Scientist: The target is a response regulator from Erythrobacteraceae: MNSEAMLRDLSVLIVEDEFIVAVGLENTFRNAGASDVTVIGNIADAWDAVRSTRFDFALLDIRLPDGYSFPLAMNLMAQEVPVVIHSGHAEIYHSARLPGIIFCPKPATPAEIVHASFKAIQFNGISKTAHLQETLH

The starting minibinder is: MSREYFEGYSPEEKERTKRELREDLEILKRQFEEFARRLRAEGQEELAERATEVYRLLAEIFEEALSQ

Predicted structure:
Amino acid sequence: MNSEAMLRDLSVLIVEDEFIVAVGLENTFRNAGASDVTVIGNIADAWDAVRSTRFDFALLDIRLPDGYSFPLAMNLMAQEVPVVIHSGHAEIYHSARLPGIIFCPKPATPAEIVHASFKAIQFNGISKTAHLQETLH
Amino acid sequence: MSREYFEGYSPEEKERTKRELREDLEILKRQFEEFARRLRAEGQEELAERATEVYRLLAEIFEEALSQ
């Protein structure tokens, strides 16, 4: 029950250019309780969406037809939106040590994707709480 | 070798992937330069500096893979 509700009522952004993968991801997030799922196939359109709509969570492929998603991911995280990067070559990028970004290697089961997404959401909340308590005088 | 980026690759797959990494490194550089420039124009100096640092880390990884 609680794990099924982990993504309940969230507005989710999915950036993925492969149609079959995108459909599977959309179904995965809706089955996990997401109330609104937006699927976009390139970085330029994703930037437009992020500038016009607030999302609660984002899942990004690492490479899209028009470039890499790293700048988009960084912008989302600066706006306190948790991010998961879903990549077929995660080994190369995973070692970059990008704080706050969870990498989910392809292929991934629906359970693995939901778990990675939950970790990203919890990590953001834990980091903010710890930082706030540490900086109080 | 402490880090093997191409384990399991055939020689042909390795060289093809390295060619793609070289092209992508140029794309990545331009994306981060534009991102940092836009951030500074918006007054987000701290995020712009972090973007520059992230690019440097990614570039080091790409160069290390390309050297194998």

Every structure and binding outcome here is predicted by modelling, not measured.

What does A51L do, in the binder's second helix?

Colleague: Binder A51 rests against target M74. With leucine there, the design is predicted to bind much more weakly, and no reliable bound arrangement emerges. The space beside M74 probably fits a methyl group but little more.

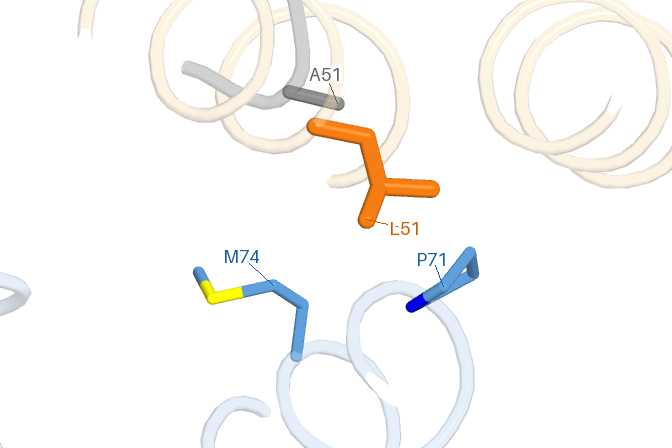
Binder mutation A51L, with the old side chain in gray, the new one in orange, and target P71 and M74 in blue. Throughout, dashed lines are the polar contacts of just the one model drawn; the discussion ignores those that don't recur across predictions.

Scientist: What about F35I+L58Y+I61L?

Colleague: In the binder's first helix, F35 touches target W47, P71, M74 and N75. In the second, L58 meets target F70, and I61 meets target I92 and A96. The trial ranks far lower than the parent sequence. The binder cannot be placed with confidence, so its new contacts are unknown. Altered side-chain shapes may spoil the fit, but no single mutation can be blamed.

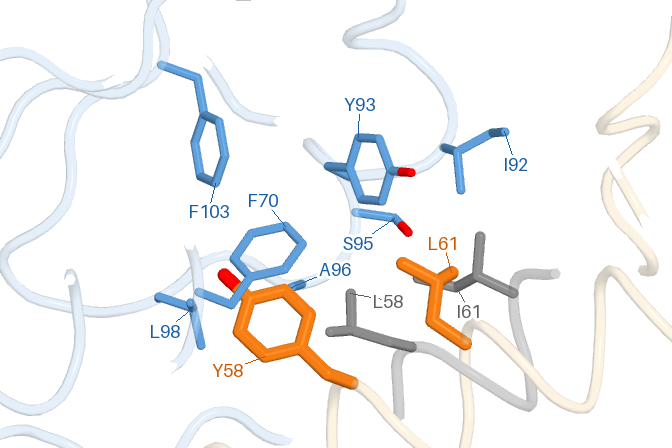
Binder mutations L58Y+I61L, with target F70, I92, Y93 and A96 among the residues shown.

Scientist: How does Q31E+A51V+L58S fare?

Colleague: Binder Q31, in the first helix, lies against target G67 and Y68 and hydrogen bonds to the Y68 backbone. Binder A51 and L58 touch target M74 and F70, respectively. The calculation strongly disfavors this combination and yields no dependable complex. Losing an amide donor, crowding position 51 and shrinking a hydrophobic side chain are all plausible causes.

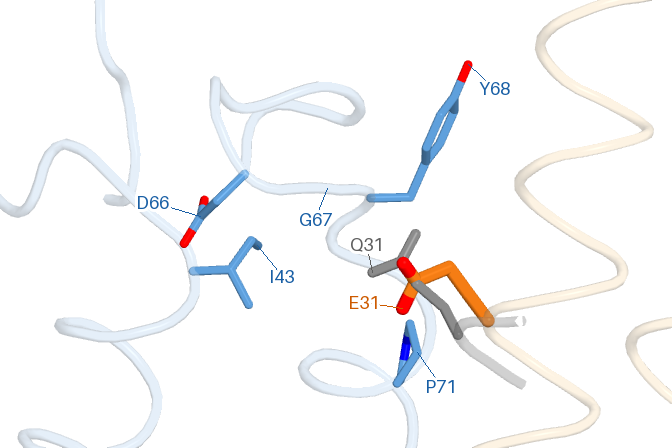
Binder mutation Q31E, with target I43, D66, G67, Y68 and P71.

Scientist: And V54S alone?

Colleague: V54, in the binder's second helix, contacts target M74 and L98. This variant is predicted to bind far worse. Serine still reaches M74 but loses L98, and a new hydrogen bond from binder R3 to target S95 does not compensate. A small polar side chain likely covers this hydrophobic patch poorly.

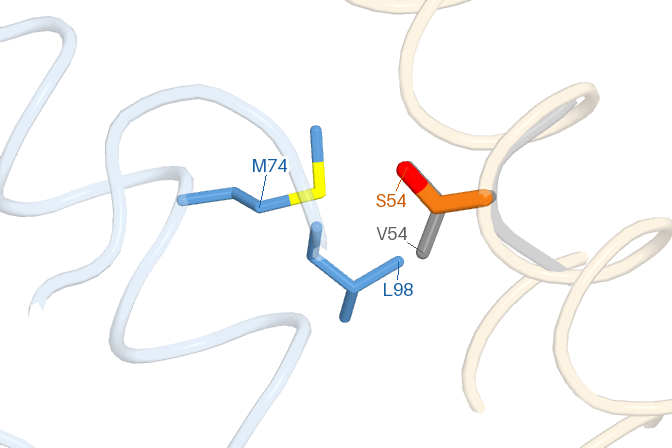
Binder mutation V54S beside target M74 and L98.

Scientist: What happens with L58H?

Colleague: Binder L58 leans on the ring of target F70. The trial ranks much lower, so the starting design remains the parent sequence. Histidine keeps F70 and also reaches target R97, so lost contact is not the explanation. Its polar ring may be costly to bury where leucine fits comfortably.

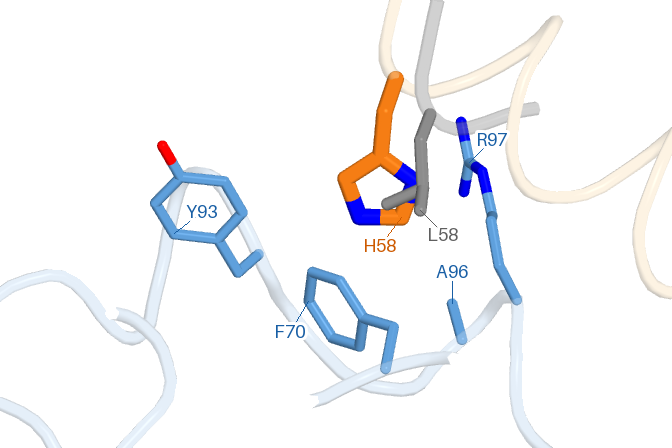
Binder mutation L58H, with target F70, Y93, A96 and R97.

Scientist: What does I61N do?

Colleague: Binder I61 sits against I92 and A96, where a target helix gives way to a loop. The design is predicted to bind more tightly and becomes the parent sequence. Asparagine still touches target I92 and hydrogen bonds to its backbone and to target S95. Binder L57 also gains contact with target A96, and binder L58 with target Y93. This edge of the site offers polar partners, which probably suit an amide better than a hydrocarbon.

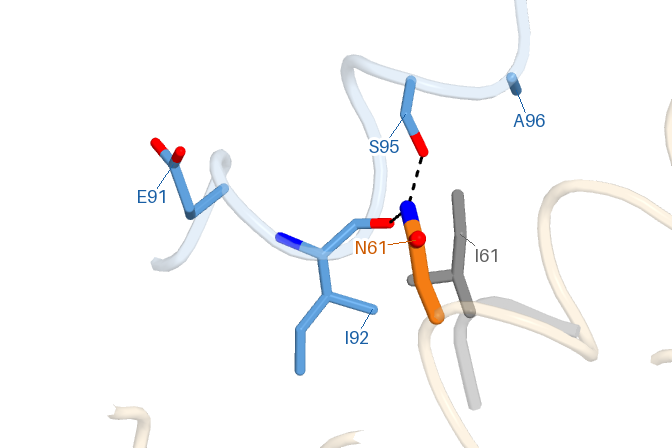
Binder mutation I61N, with target E91, I92, S95 and A96.

Scientist: How about M1S+E46A+R50A?

Colleague: Binder M1, in the opening loop, and E46, in the second helix, have no lasting target contact. R50, in that same helix, only grazes target M74 and P99. Predicted binding is about the same, and the parent sequence stays. Binder A50 still brushes M74, and the removed side chains seem to contribute little.

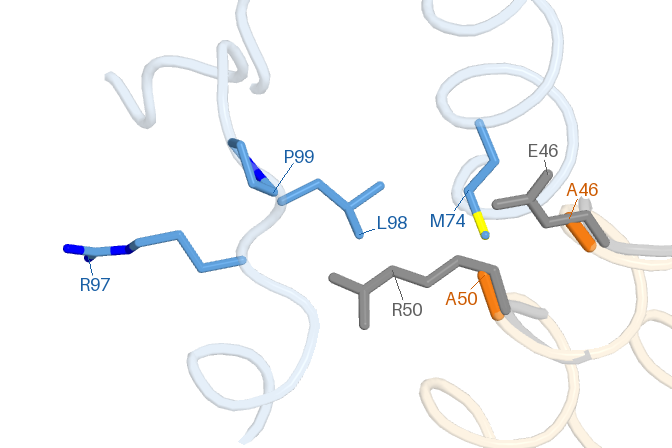
Binder mutations E46A+R50A, with target M74, R97, L98 and P99.

Scientist: And M1S by itself?

Colleague: Binder M1 has no settled partner on the target, and the trial ranks about level with the parent sequence. Serine finds no partner either. Elsewhere, binder L57 loses target A96, binder L58 loses target Y93, and binder N61 loses its bond to the target I92 backbone. Those particular contacts may therefore be marginal.

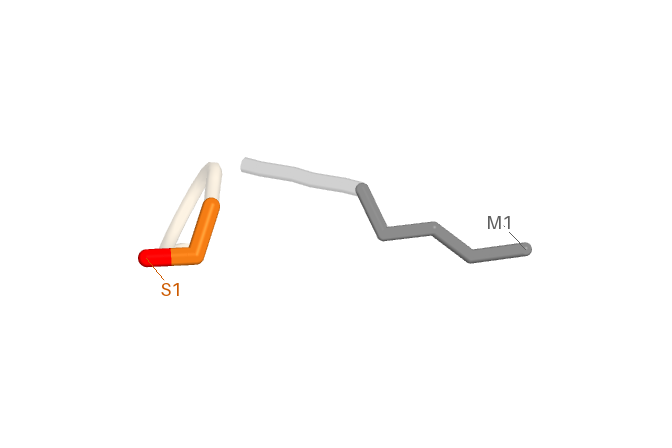
Binder mutation M1S, with the old binder laid onto the new pose and no target residue close enough to draw.

Scientist: What comes of S2F+E4G+E46A?

Colleague: Binder S2 and E4, in the opening loop, make no consistent contact with the target, and neither does E46. The calculation shows no real preference, so these mutations are not kept. Binder F2 now lies against target E91 and I92, while G4 and A46 stay unengaged. Contact from a presumably flexible end may be worth little.

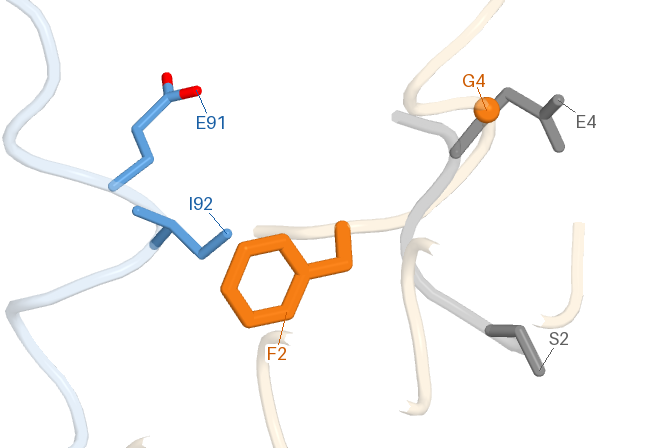
Binder mutations S2F+E4G near target E91 and I92, with the old binder laid onto the new pose.

Scientist: What about R37K+E60S+N61Q?

Colleague: Binder R37, in the first helix, and E60, in the second, lack stable target contacts. Binder N61 touches target I92 and hydrogen bonds to its backbone and to target S95. The ranking hardly moves, and the parent sequence keeps N61. Binder K37 and S60 remain unengaged, while Q61 rests on target S95 and A96 without those bonds. Binder L57 shifts from target A96 to L98, and binder L58 also loses A96. Either amide seems acceptable, so polarity may matter more here than exact hydrogen bonds.

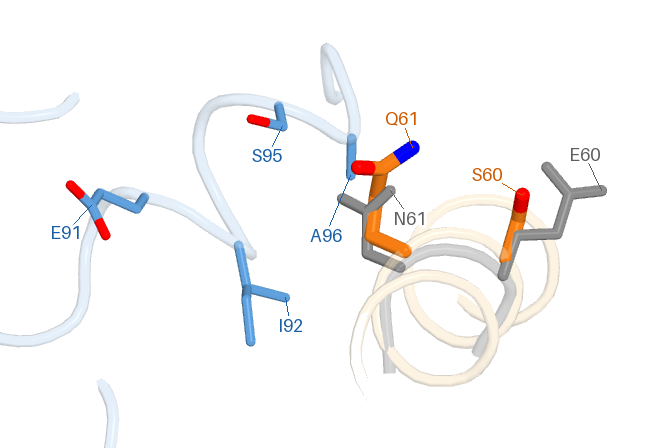
Binder mutations E60S+N61Q, with target E91, I92, S95 and A96.

Scientist: How does L28A+F35W+V54F turn out?

Colleague: Binder L28, in the first helix, touches target Y68. Binder F35 covers target W47, P71, M74 and N75, and binder V54 meets target M74 and L98. The design is predicted to bind much worse, with no trustworthy placement on the target. Two larger rings could crowd M74 while alanine leaves Y68 less covered, though the trial cannot separate these effects.

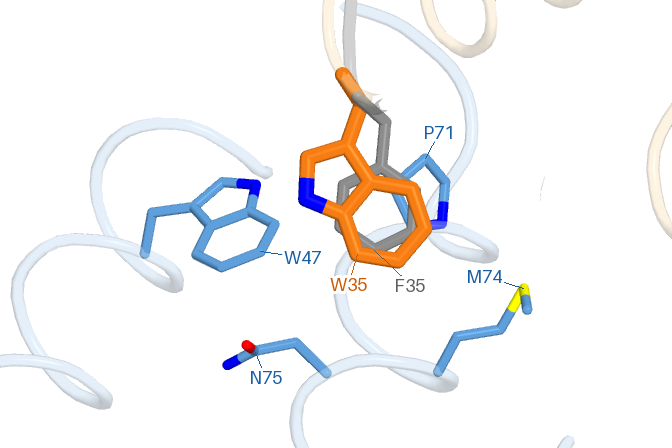
Binder mutation F35W, with target W47, P71, M74 and N75.

Scientist: What does F62Q do?

Colleague: F62, in the binder's second helix, lies against target I92 and Y93. The mutation is heavily disfavored by the calculation. Glutamine loses I92 and only skims Y93. An amide suits neighboring binder position 61, but this position appears to need a broad hydrophobic surface.

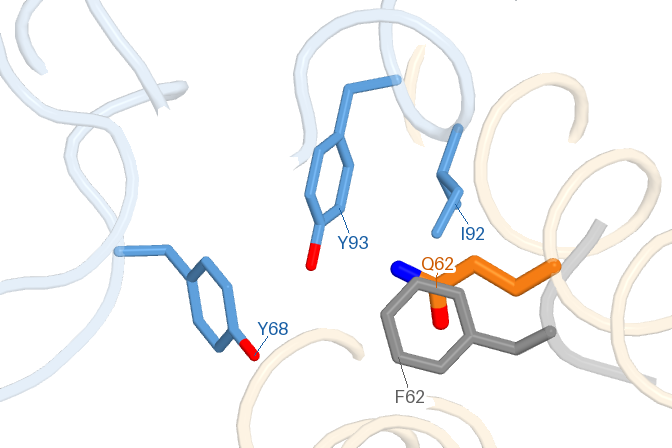
Binder mutation F62Q, with target Y68, I92 and Y93.

Scientist: And K29R+Q44N+Q68L?

Colleague: Binder K29 is in the first helix, Q44 in the loop between the helices, and Q68 at the chain's end, none in regular contact with the target. The trial ranks higher, and all three mutations enter the parent sequence. The new side chains do not engage the target either, although binder M1 now touches target I92 and the binder S2 backbone hydrogen bonds to target E91. The effect may be indirect. The contacts do not clearly explain it or single out a mutation.

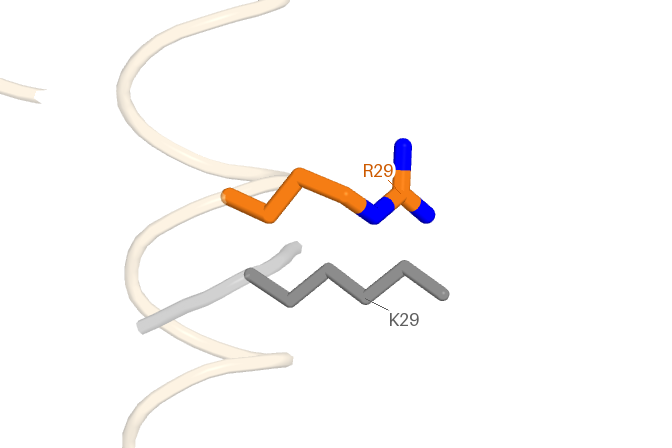
Binder mutation K29R, with no target residue close enough to draw.

Scientist: What happens with S2A+F35L+L57M?

Colleague: Binder S2 makes that backbone bond to target E91, and binder F35 spans target W47, P71, M74 and N75. L57, in the binder's second helix, touches target A96. This variant is predicted to bind far more weakly, and its bound position is uncertain. Isoleucine, tryptophan and leucine at position 35 each accompany a large drop, which suggests a close fit for phenylalanine, but each comes with other mutations.

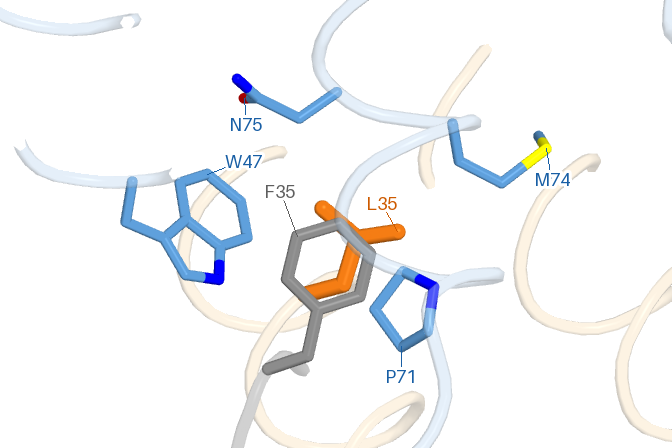
Binder mutation F35L, with target W47, P71, M74 and N75.

Scientist: What about L57D alone?

Colleague: Binder L57 rests on target A96. The calculation favors the mutation, and it joins the parent sequence. Aspartate touches and hydrogen bonds to target S95 and forms a salt bridge with target R97. That arginine also gains a salt bridge with binder E53 and contact with binder V54. Meanwhile, binder L58 loses A96 and binder N61 loses its bond to S95. Pairing the target loop's positive charge probably outweighs those losses.

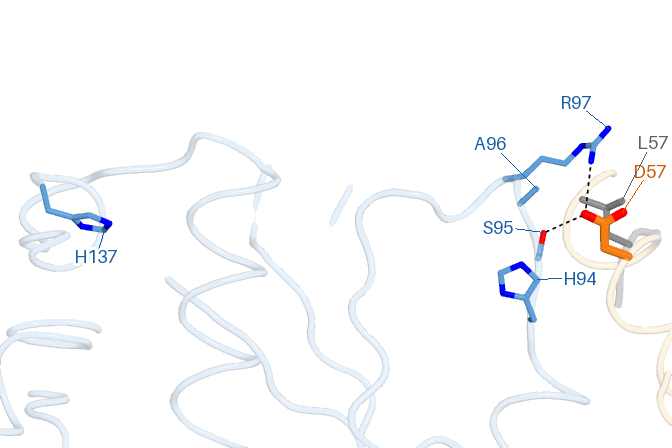
Binder mutation L57D, with target H94, S95, A96, R97 and H137.

Scientist: How does R38V fare?

Colleague: R38, in the binder's first helix, sits near target R51, another positive charge. Predicted binding is essentially unchanged, so the parent sequence keeps arginine. Valine removes the pairing of like charges but makes no lasting contact. The repulsion may be mild, perhaps because water screens it.

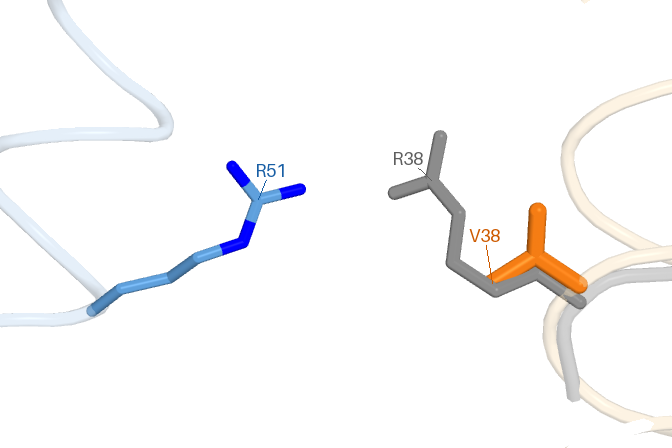
Binder mutation R38V near target R51.

Scientist: Which design ranks highest overall?

Colleague: The one carrying K29R+Q44N+L57D+I61N+Q68L, which has a confidently modelled interface and is predicted to bind much more tightly than the start. Its sequence is: MSREYFEGYSPEEKERTKRELREDLEILRRQFEEFARRLRAEGNEELAERATEVYRDLAENFEEALSL

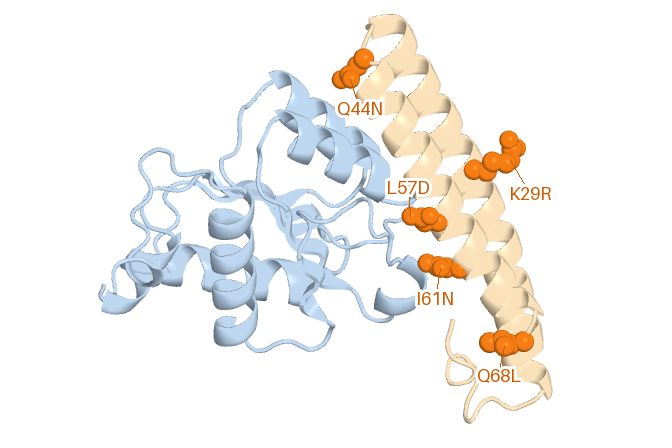
The whole final complex, with the target in pale blue, the binder in pale orange and side chains that differ from the start as orange spheres.

Scientist: So what does this target want from a binder?

Colleague: The predictions favor a closely fitted hydrophobic center with a polar edge. In the center, binder V54 covers target M74 and L98, binder L58 meets target F70 and Y93, and binder F62 meets target I92 and Y93. A single polar replacement at each ranks far lower. Binder position 51 appears to need a small side chain beside target M74. Phenylalanine looks safest at binder position 35, though that evidence comes only from combined mutations.

The modelled interface also retains binder L28 and Q31 against target Y68, binder F32 against target F70, P71 and M74, and a salt bridge from binder D24 to target R63. None of these is tested alone.

At the edge, the predictions favor aspartate at binder position 57, joining binder E53 around target R97, and an amide at position 61 near target I92 and S95. They give little reward for adding bulk to the binder's opening loop or removing the like charge near target R51. They argue most against crowding target M74 and putting polar groups into the hydrophobic center.